Designing a minibinder against an AAA domain-containing protein

The target is an AAA domain-containing protein from Eubacteriales, and the sequence shown may be just one domain of it.

Target sequence: MGYCISVCIEKGGVGKTVTVCNLAALMAQDGKRVLVVDMDAQGNCTYTLTGARVTDNTFDRAGVYDMFRAYGISGTQNYISRTQFDNIDIIPANGNTPMAAKQLQILEQSESTSINMFLAMCLAQVAGEYDYILIDTPPSRDVMVTNALMASDFVLIPCVCDDYSRDSVYRTVAMCQQLEHDEGEKIDVLGIILTMVEKTALTEVIRNELRESQLGSKLFAAEIRKGQAVKDSTRLGAPVVLCARSSNPAKDYAKVYAELKTRIEQEAE

The site centers on a helical surface carrying target F118, M121, A124 and Q125. Around it lie loop residues Y71 to G75 and S112 to M117, and the acidic E111, D153, D182, E183 and E185. The binder, a 75-residue miniprotein, meets this site mainly through its first and fourth helices.

Starting binder sequence: MDERLFRFIQLMMKDPEQNDENREEKLKILEELIDESDDEEDKKILEELYENFKKDQPDLKKAFRLLKKYLKRKR

Predicted starting complex, target first:
């Protein structure tokens, strides 16, 4: 049985795209079939997995916007592209991704709350073909994020160890709780992953606050250490687990993937 | 995916106003899926969808929740 997982936080620069791409690569190395959905207009996940920049050129692959415009009438398979990596397919971002949220808002004016379920219905058409579907969310609080959350079995929240990122974790959890209330659907936050971890006093403060809070059981034991290899991997357009296998962040993502599998198995029981 | 189930999804996404013709088609698809179902939990979900769409004003949030639950079981 396959799982749909959103990587989500109301803040940029905390490692959402890096987490999506590295988990996808680890899942593929583990023999799993992976579909990545790039919901972010910047197209960073699309760039990392396909080598194509979506914001600066004539990138001509149909993607999330085109799928939403078709209202699920043209089968979802038509919007799936191969990536550079075996066992990883993508529904990419493209130059029209900013229009996707607007398209859904126009449909909302037709008196239905069904627009929050658009992505879920689209992905259901192909879910049986994948062991994992990973959704890279924009750092905003709009209908693209609510679609990602409503489509997901689990939510992962990356967090750097500072006050703003911690506050964004609480806001993201609150958003999930509000959506759960409004829609009558469980939004299952599987865990919080500390990223770009350094040995500082602030790191210890933030880690201990989260551990001792109501979110403590959601905090992953595995953490992603800060490392130049992540910046280098972004410039190279490849997941760090593939281009810098022996680096600290690459090893840390492998531990995050192992813990992810354990947490999913416990929730399925 | 069963082509009737795909058609049902299209009808759910395409027609927010739930006109009588689309309602009839949705109900007919549900009847066929219920009759063919071997699993009691699947049948329960489909029957709840059916009763919901028989109403003058179906609860669309409930309908999408039930459909998502059903589709998840068919993965």
């Amino acid at each position: 049985m396959g799982y749909c997982i959103s990587v989500c936080i109301e803040k940029g620069g905390v490692g959402k795209t890096v987490t999506v791409c590295n988990l996808a690569a680890l899942m593929a190395q583990d023999g799993k079939r992976v579909l990545v959905v790039d919901m972010d207009a910047q197209g960073n996940c699309t760039y990392t997995l396909t080598g194509a920049r979506v914001t600066d050129n004539t990138f001509d692959r149909a993607g999330v916007y085109d799928m939403f415009r078709a209202y699920g009438i043209s089968g979802t398979q038509n919007y799936i592209s191969r990536t550079q990596f075996d066992n990883i397919d993508i529904i990419p971002a493209n130059g029209n991704t900013p229009m996707a949220a607007k398209q859904l808002q126009i449909l909302e004016q037709s008196e239905s709350t069904s627009i929050n379920m658009f992505l879920a219905m689209c992905l259901a058409q192909v879910a049986g073909e994948y062991d994992y579907i990973l959704i890279d969310t924009p750092p905003s609080r709009d209908v693209m994020v609510t679609n990602a959350l409503m489509a997901s079995d689990f939510v992962l929240i990356p967090c750097v160890c500072d006050d703003y990122s911690r506050d964004s974790v609480y806001r993201t959890v609150a958003m999930c709780q509000q959506l759960e209330h409004d829609e009558g659907e469980k939004i299952d936050v599987l865990g919080i992953i500390l990223t770009m971890v350094e040995k500082t006093a602030l790191t210890e403060v933030i880690r201990n606050e989260l551990r001792e809070s109501q979110l403590g059981s959601k905090l992953f034991a595995a953490e992603i250490r800060k490392g130049q290899a992540v910046k280098d991997s972004t410039r190279l357009g490849a997941p760090v687990v593939l281009c810098a296998r022996s680096s600290n962040p690459a090893k840390d993502y492998a531990k995050v993937y192992a813990e992810l599998k354990t947490r999913i198995e416990q929730e399925a029981e | 995916m069963d082509e009737r189930l795909f058609r049902f999804i299209q009808l759910m996404m395409k027609d927010p106003e739930q006109n009588d013709e689309n309602r009839e088609e949705k109900l007919k698809i549900l009847e066929e899926l219920i009759d063919e179902s071997d699993d009691e939990e699947d049948k329960k979900i489909l029957e709840e969808l059916y009763e919901n769409f028989k109403k003058d004003q179906p609860d669309l949030k409930k309908a999408f929740r039930l459909l998502k639950k059903y589709l998840k079981r068919k993965r």

All structures and outcomes here come from a computational model, so they are plausible predictions that no experiment has checked. Every substitution is in the binder, and each variant is compared with the working design, the best one up to that point.

1. What happens when K61H and K72Y are made in the fourth helix? The pair is expected to hurt. Binder K61 only grazes target D182 and E183, while binder K72 forms a salt bridge with target D153. The variant cannot be placed reliably, so its contacts are unknown. Removing positive charge beside these acidic residues is a plausible cause, though the two effects cannot be separated.

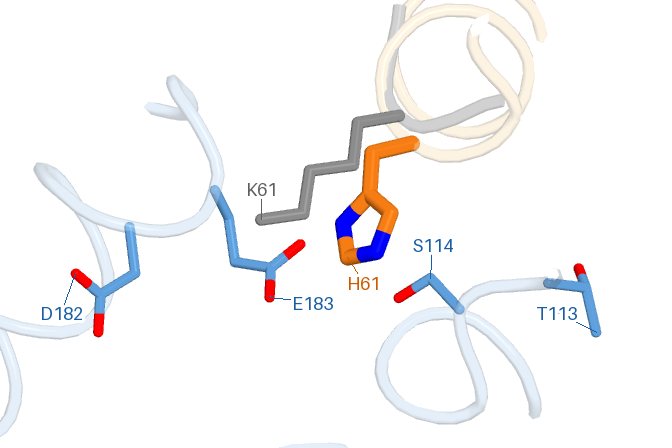
K61H is shown near target T113, S114, D182 and E183, with the old side chain gray, the new one orange and target residues blue. Dashes in these pictures mark polar contacts in a single prediction; some don't hold up in repeat predictions, and the text doesn't count them.

2. How does the binder fare with K68P and L71F? These are expected to hurt badly. Binder K68 lies against target M117, hydrogen-bonds to the M150 backbone and pairs with E185, while binder L71 rests on target M121 and A124. No dependable binding mode emerges. Proline cannot supply lysine's polar contacts and tends to break helices, which may be enough to explain the result.

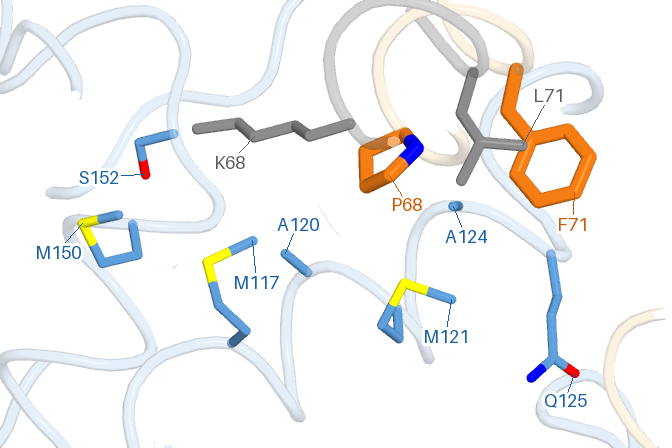
K68P and L71F are shown with target M117, M121, A124 and M150.

3. What do M13R and F64V do together? A large setback is expected. Binder M13 nestles against target G72, F118 and M121, and binder F64 covers target S114, M117 and M121. The model cannot settle on a placement for the variant. Putting a charge into this greasy patch and shrinking the ring that covers it could each be costly.

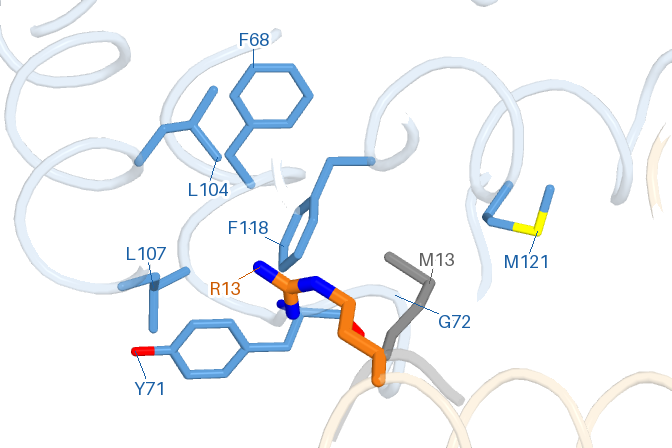
M13R is overlaid on the earlier design's pose, near target Y71, G72, F118 and M121.

4. What follows from I9F with K68S? This combination is expected to hurt severely. Binder I9 sits against target M121, and binder K68 reaches target M117, M150 and E185. The new arrangement is too uncertain to read. Serine is short and uncharged, so it probably cannot replace lysine, although the bulkier ring at position 9 may also contribute.

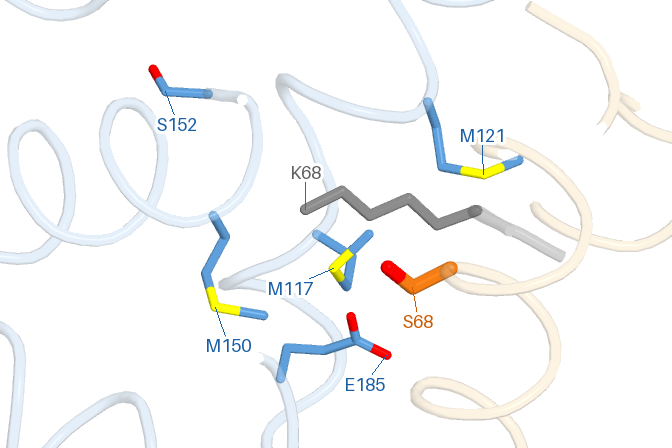
K68S is shown with target M117, M121, M150 and E185.

5. What is the effect of M1L and K68Y? They are expected to hurt greatly. Binder M1 leans on target Q125, and binder K68 spans target M117, M150 and E185. Again there is no trustworthy placement. Leucine resembles methionine, so suspicion falls on position 68, where tyrosine offers bulk but no positive charge. The starting sequence remains the working design.

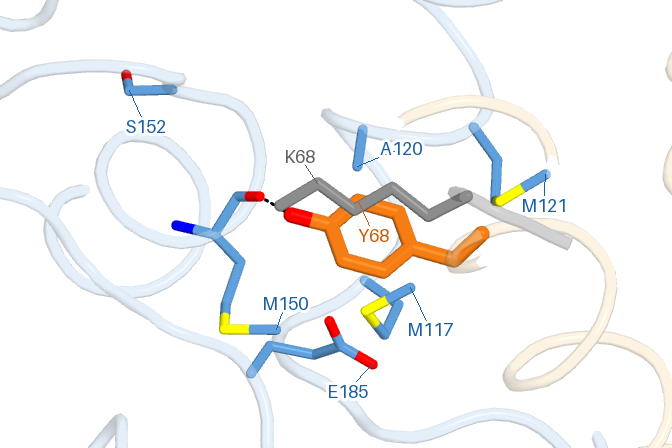
K68Y is shown beside target M117, M121, M150 and E185.

6. How do F6L and L60I change the picture? They are expected to help, and both enter the working design. In the first helix, binder L6 keeps the contact that phenylalanine makes with target Q125 but gives up G75. In the fourth, binder I60 brushes target S112 and T113, where leucine brushes only S112. These small shifts do not clearly explain the gain.

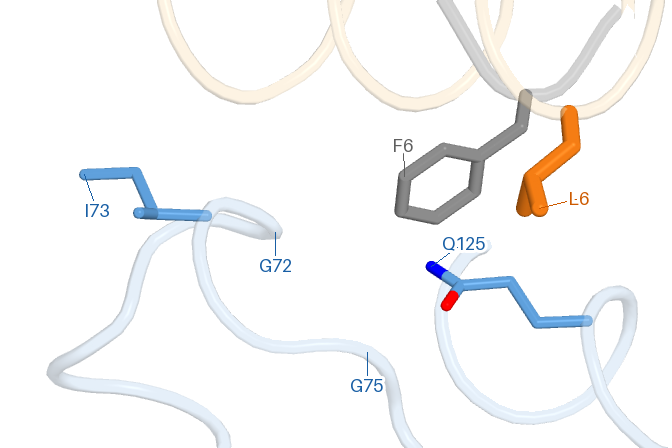
F6L is shown with target G72, I73, G75 and Q125.

7. What comes of combining L6F with K72E? The pair is expected to hurt sharply. Binder F6 regains target G75, and binder I9 settles against target Q125. At position 72, however, the salt bridge with target D153 gives way to two negative charges close together. That repulsion is the likelier cause, since phenylalanine at position 6 merely restores the starting residue.

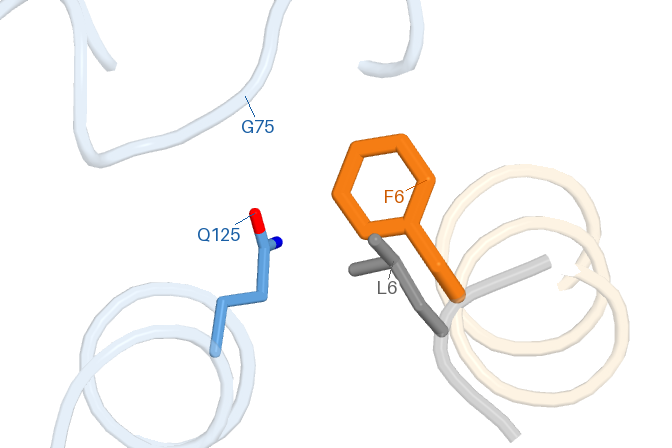
L6F is shown beside target G75 and Q125.

8. What about K43I with L71A? These are expected to make little difference, and neither is kept. Position 43, in the third helix, has no lasting target contact with either side chain. Binder A71 loses leucine's hold on target M121 and only skims A124. Meanwhile binder I9 and K68 close in on target M121, and I9 also meets Q125, which may compensate.

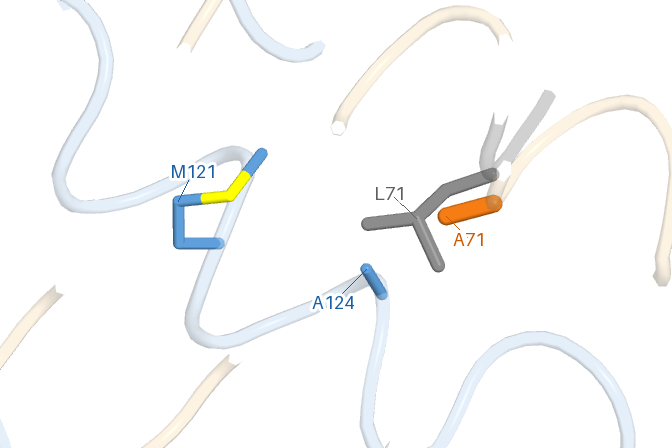
L71A is shown with target M121 and A124.

9. How does the design respond to I9Q and P16L? Together they are expected to hurt. Binder I9 touches target M121 and Q125 only lightly, whereas Q9 lies against M121 and hydrogen-bonds to its backbone and to Q125. In the loop after the first helix, binder P16 rests on target S112, but L16 merely grazes L107, S110 and S112. Losing proline's fit and stiffness, or partly burying a polar amide, may outweigh the new bonds.

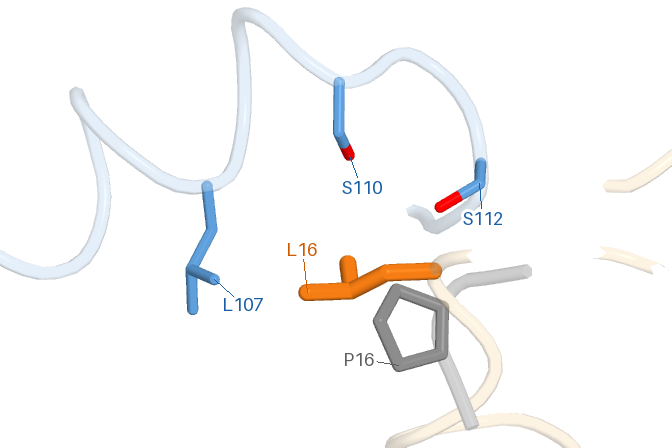
P16L is shown near target L107, S110 and S112.

10. What results from K14A and D15H? This variant is expected to help, and it becomes the working design. Binder K14 brushes target Y71 and I73, while A14 brushes only Y71. Position 15 makes no persistent contact before or after. The new contacts lie elsewhere: binder Q10 meets target G72, binder I60 meets target T113, and binder K61 hydrogen-bonds to the target's D182 backbone. The effect may therefore be indirect, through better seating of the binder.

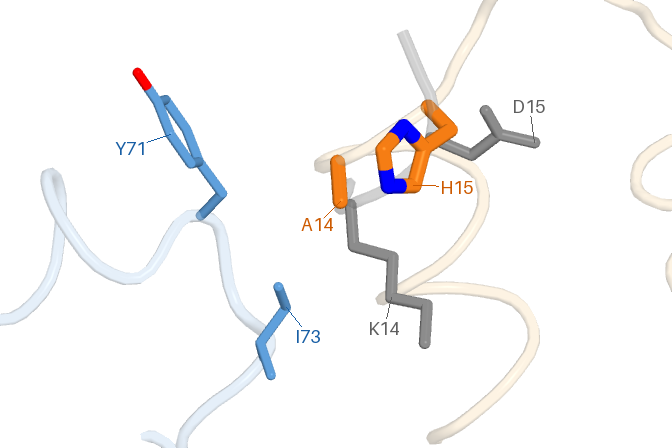
K14A and D15H are shown with target Y71 and I73.

11. Where do M1H and A14L lead? They are expected to hurt a great deal. Binder M1 rests on target Q125, but H1 finds no steady partner. Binder L14 presses against target I73, in place of alanine's light touch on Y71. The lost terminal contact or crowding at the target loop could be responsible, and the added contact does not rescue the variant.

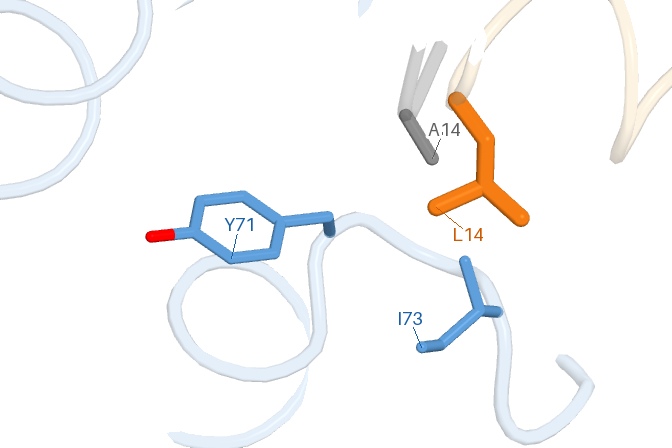
A14L is shown beside target Y71 and I73.

12. What happens with A14V and L71Q? A heavy loss is expected. Binder V14 moves onto target G72, while binder Q71 trades leucine's packing on target M121 and A124 for a hydrogen bond to the A124 backbone. The whole binder shifts: its M13 leaves target F118 and meets Q125, and its Q10 and I60 lose target G72 and S112. Either substitution could be displacing it from the hydrophobic patch.

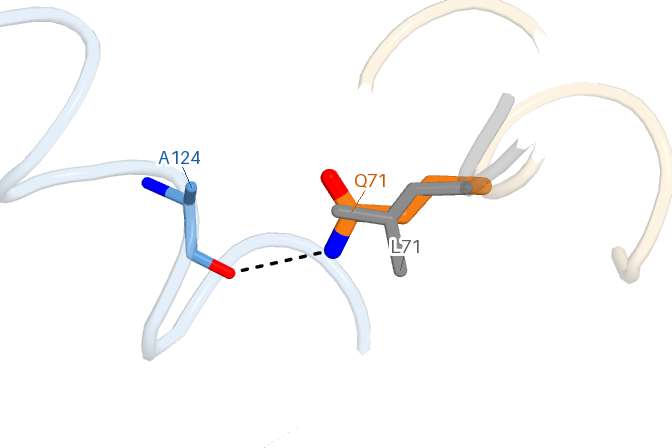
L71Q is shown near target A124, with the earlier binder superimposed on the variant's pose.

13. How do I9L and L71K work out? These are expected to hurt substantially. Binder L9 lies on target A124 and Q125, where isoleucine only skims M121 and Q125. Binder K71 abandons target M121 and A124 for the target's M1. The binder slides much as in the previous variant, its M13 again leaving target F118. Both variants put a polar residue at position 71, suggesting that this spot tolerates polarity poorly.

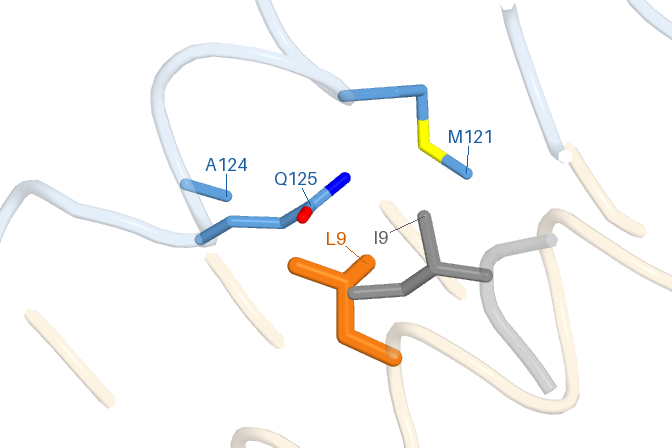
I9L is shown with target M121, A124 and Q125.

14. What do the loop substitutions E17R and Q18G bring? They are expected to help, and both are carried forward. Previously binder E17 only grazes target S112, and Q18 has no stable contact. Now binder R17 hydrogen-bonds to the backbone of target E111 and S112, and the backbones of both R17 and G18 bond to E111. Binder P16 and A14 also settle on target E111 and Y71 respectively, though binder I60 and F64 release target S112 and S114. Arginine probably suits this acidic edge, and glycine may let the loop bend toward it.

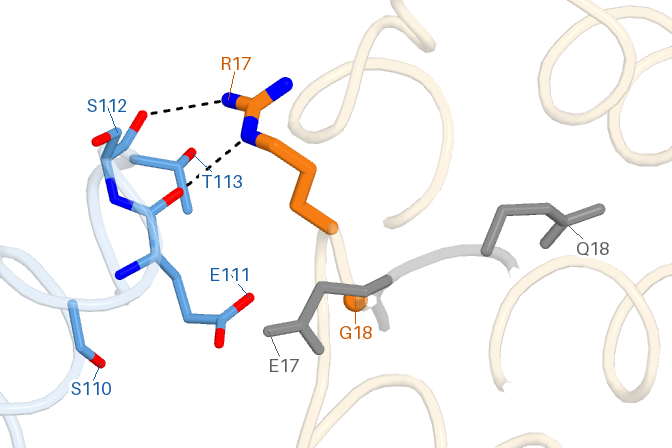
E17R and Q18G are shown with target S110, E111, S112 and T113.

15. What is the result of pairing L6F with I9L? The combination is expected to help, and the working design takes both. Binder F6 rests on target Q125, as leucine does. Binder L9 sits firmly against target M121 and Q125, which isoleucine only brushes. That closer fit may outweigh the packing lost between binder Q10 and target G72 and I73, and between binder M13 and target Y71. Each substitution appears in an earlier unfavorable variant, which suggests that its partner there, K72E or L71K, does the damage.

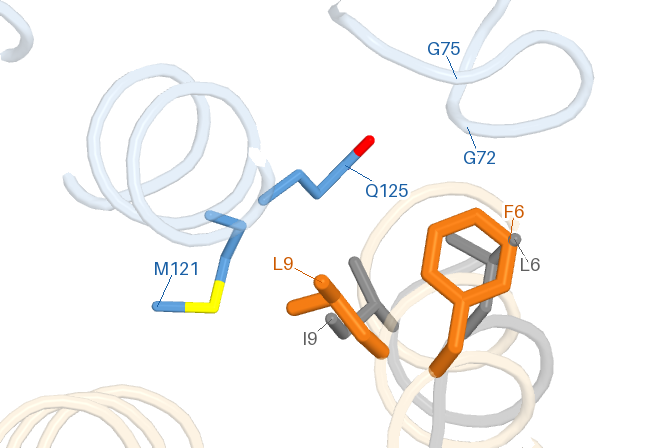
L6F and I9L are shown with target G72, G75, M121 and Q125.

16. How does the binder respond to R17E and G18N? Expect these to hurt considerably. The hydrogen bonds from binder R17 and G18 to target E111 and S112 disappear: E17 barely reaches those residues, and N18 has no lasting contact. Binder P16 and A14 also lose target E111 and Y71. Glutamate brings a negative charge back toward target E111, and asparagine may disfavor the loop shape that glycine allows.

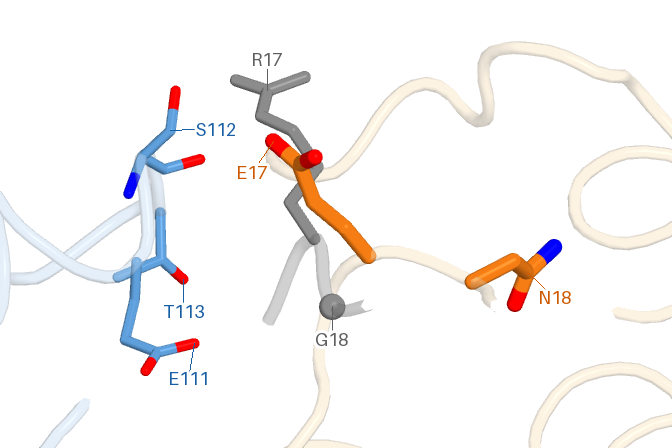
R17E and G18N are shown near target E111, S112 and T113.

17. What do F6P and K68F produce? They are expected to hurt badly. Binder P6 retains only a faint touch on target Q125 and may distort the first helix. Binder F68 spreads over target M117, A120, M150 and E185 but cannot make lysine's hydrogen bond to the M150 backbone. The binder shifts, parting its M13 from target G72 and breaking the bonds between its R17 and target E111. Broader packing at position 68 does not make up for these losses.

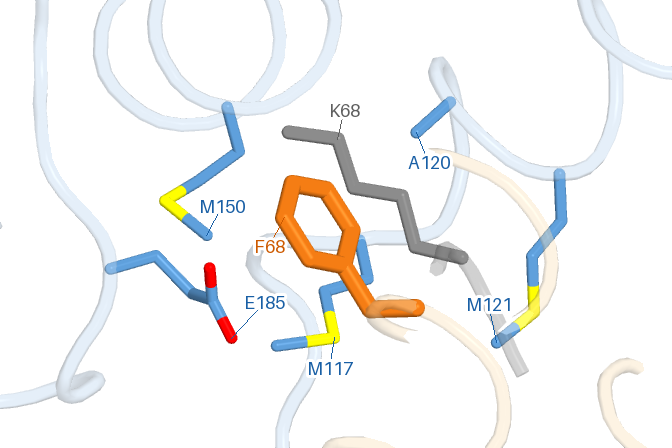
K68F is shown with target M117, A120, M121, M150 and E185.

The best design overall is variant 15, which is expected to be far better than the start and has a confidently modelled interface. It carries I9L, K14A, D15H, E17R, Q18G and L60I, with position 6 back at phenylalanine.

Final binder sequence: MDERLFRFLQLMMAHPRGNDENREEKLKILEELIDESDDEEDKKILEELYENFKKDQPDIKKAFRLLKKYLKRKR

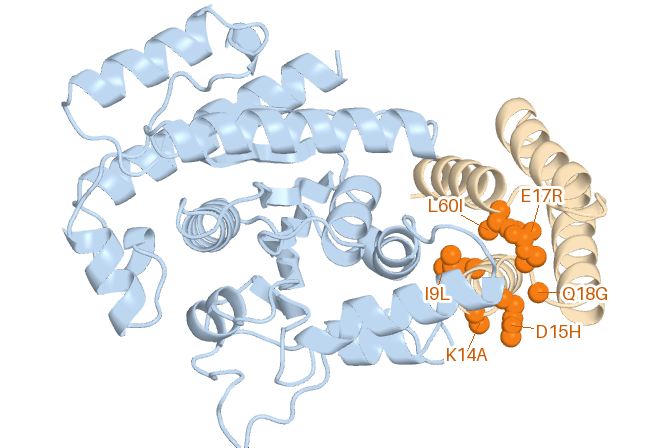
The whole final complex is shown with the target pale blue, the binder pale orange and side chains that differ from the start as orange spheres.

The predictions favor a hydrophobic center around target M121, built from binder L9, M13, F64, L67 and L71, with M13 also reaching target F118 and binder F6 covering target Q125. Alanine appears tolerable at position 71. Small A14 suits the spot beside target Y71, and the binder loop of P16, R17 and G18 grips the edge around target E111 and S112 through packing and hydrogen bonds.

They also favor long, positive side chains along the fourth helix and tail. Binder K61 and R65 engage the target's D182 to G184 stretch, K68 bonds to the target's M150 backbone, K72 pairs with target D153, and R75 reaches target G2 and A127.

The changes to avoid, with the caution that all were modelled in pairs, are replacing K68, placing acidic residues at 17 or 72, putting polar or charged residues at 9, 13 or 71, shrinking F64, swapping A14 for larger hydrophobic residues, and introducing proline into either binding helix.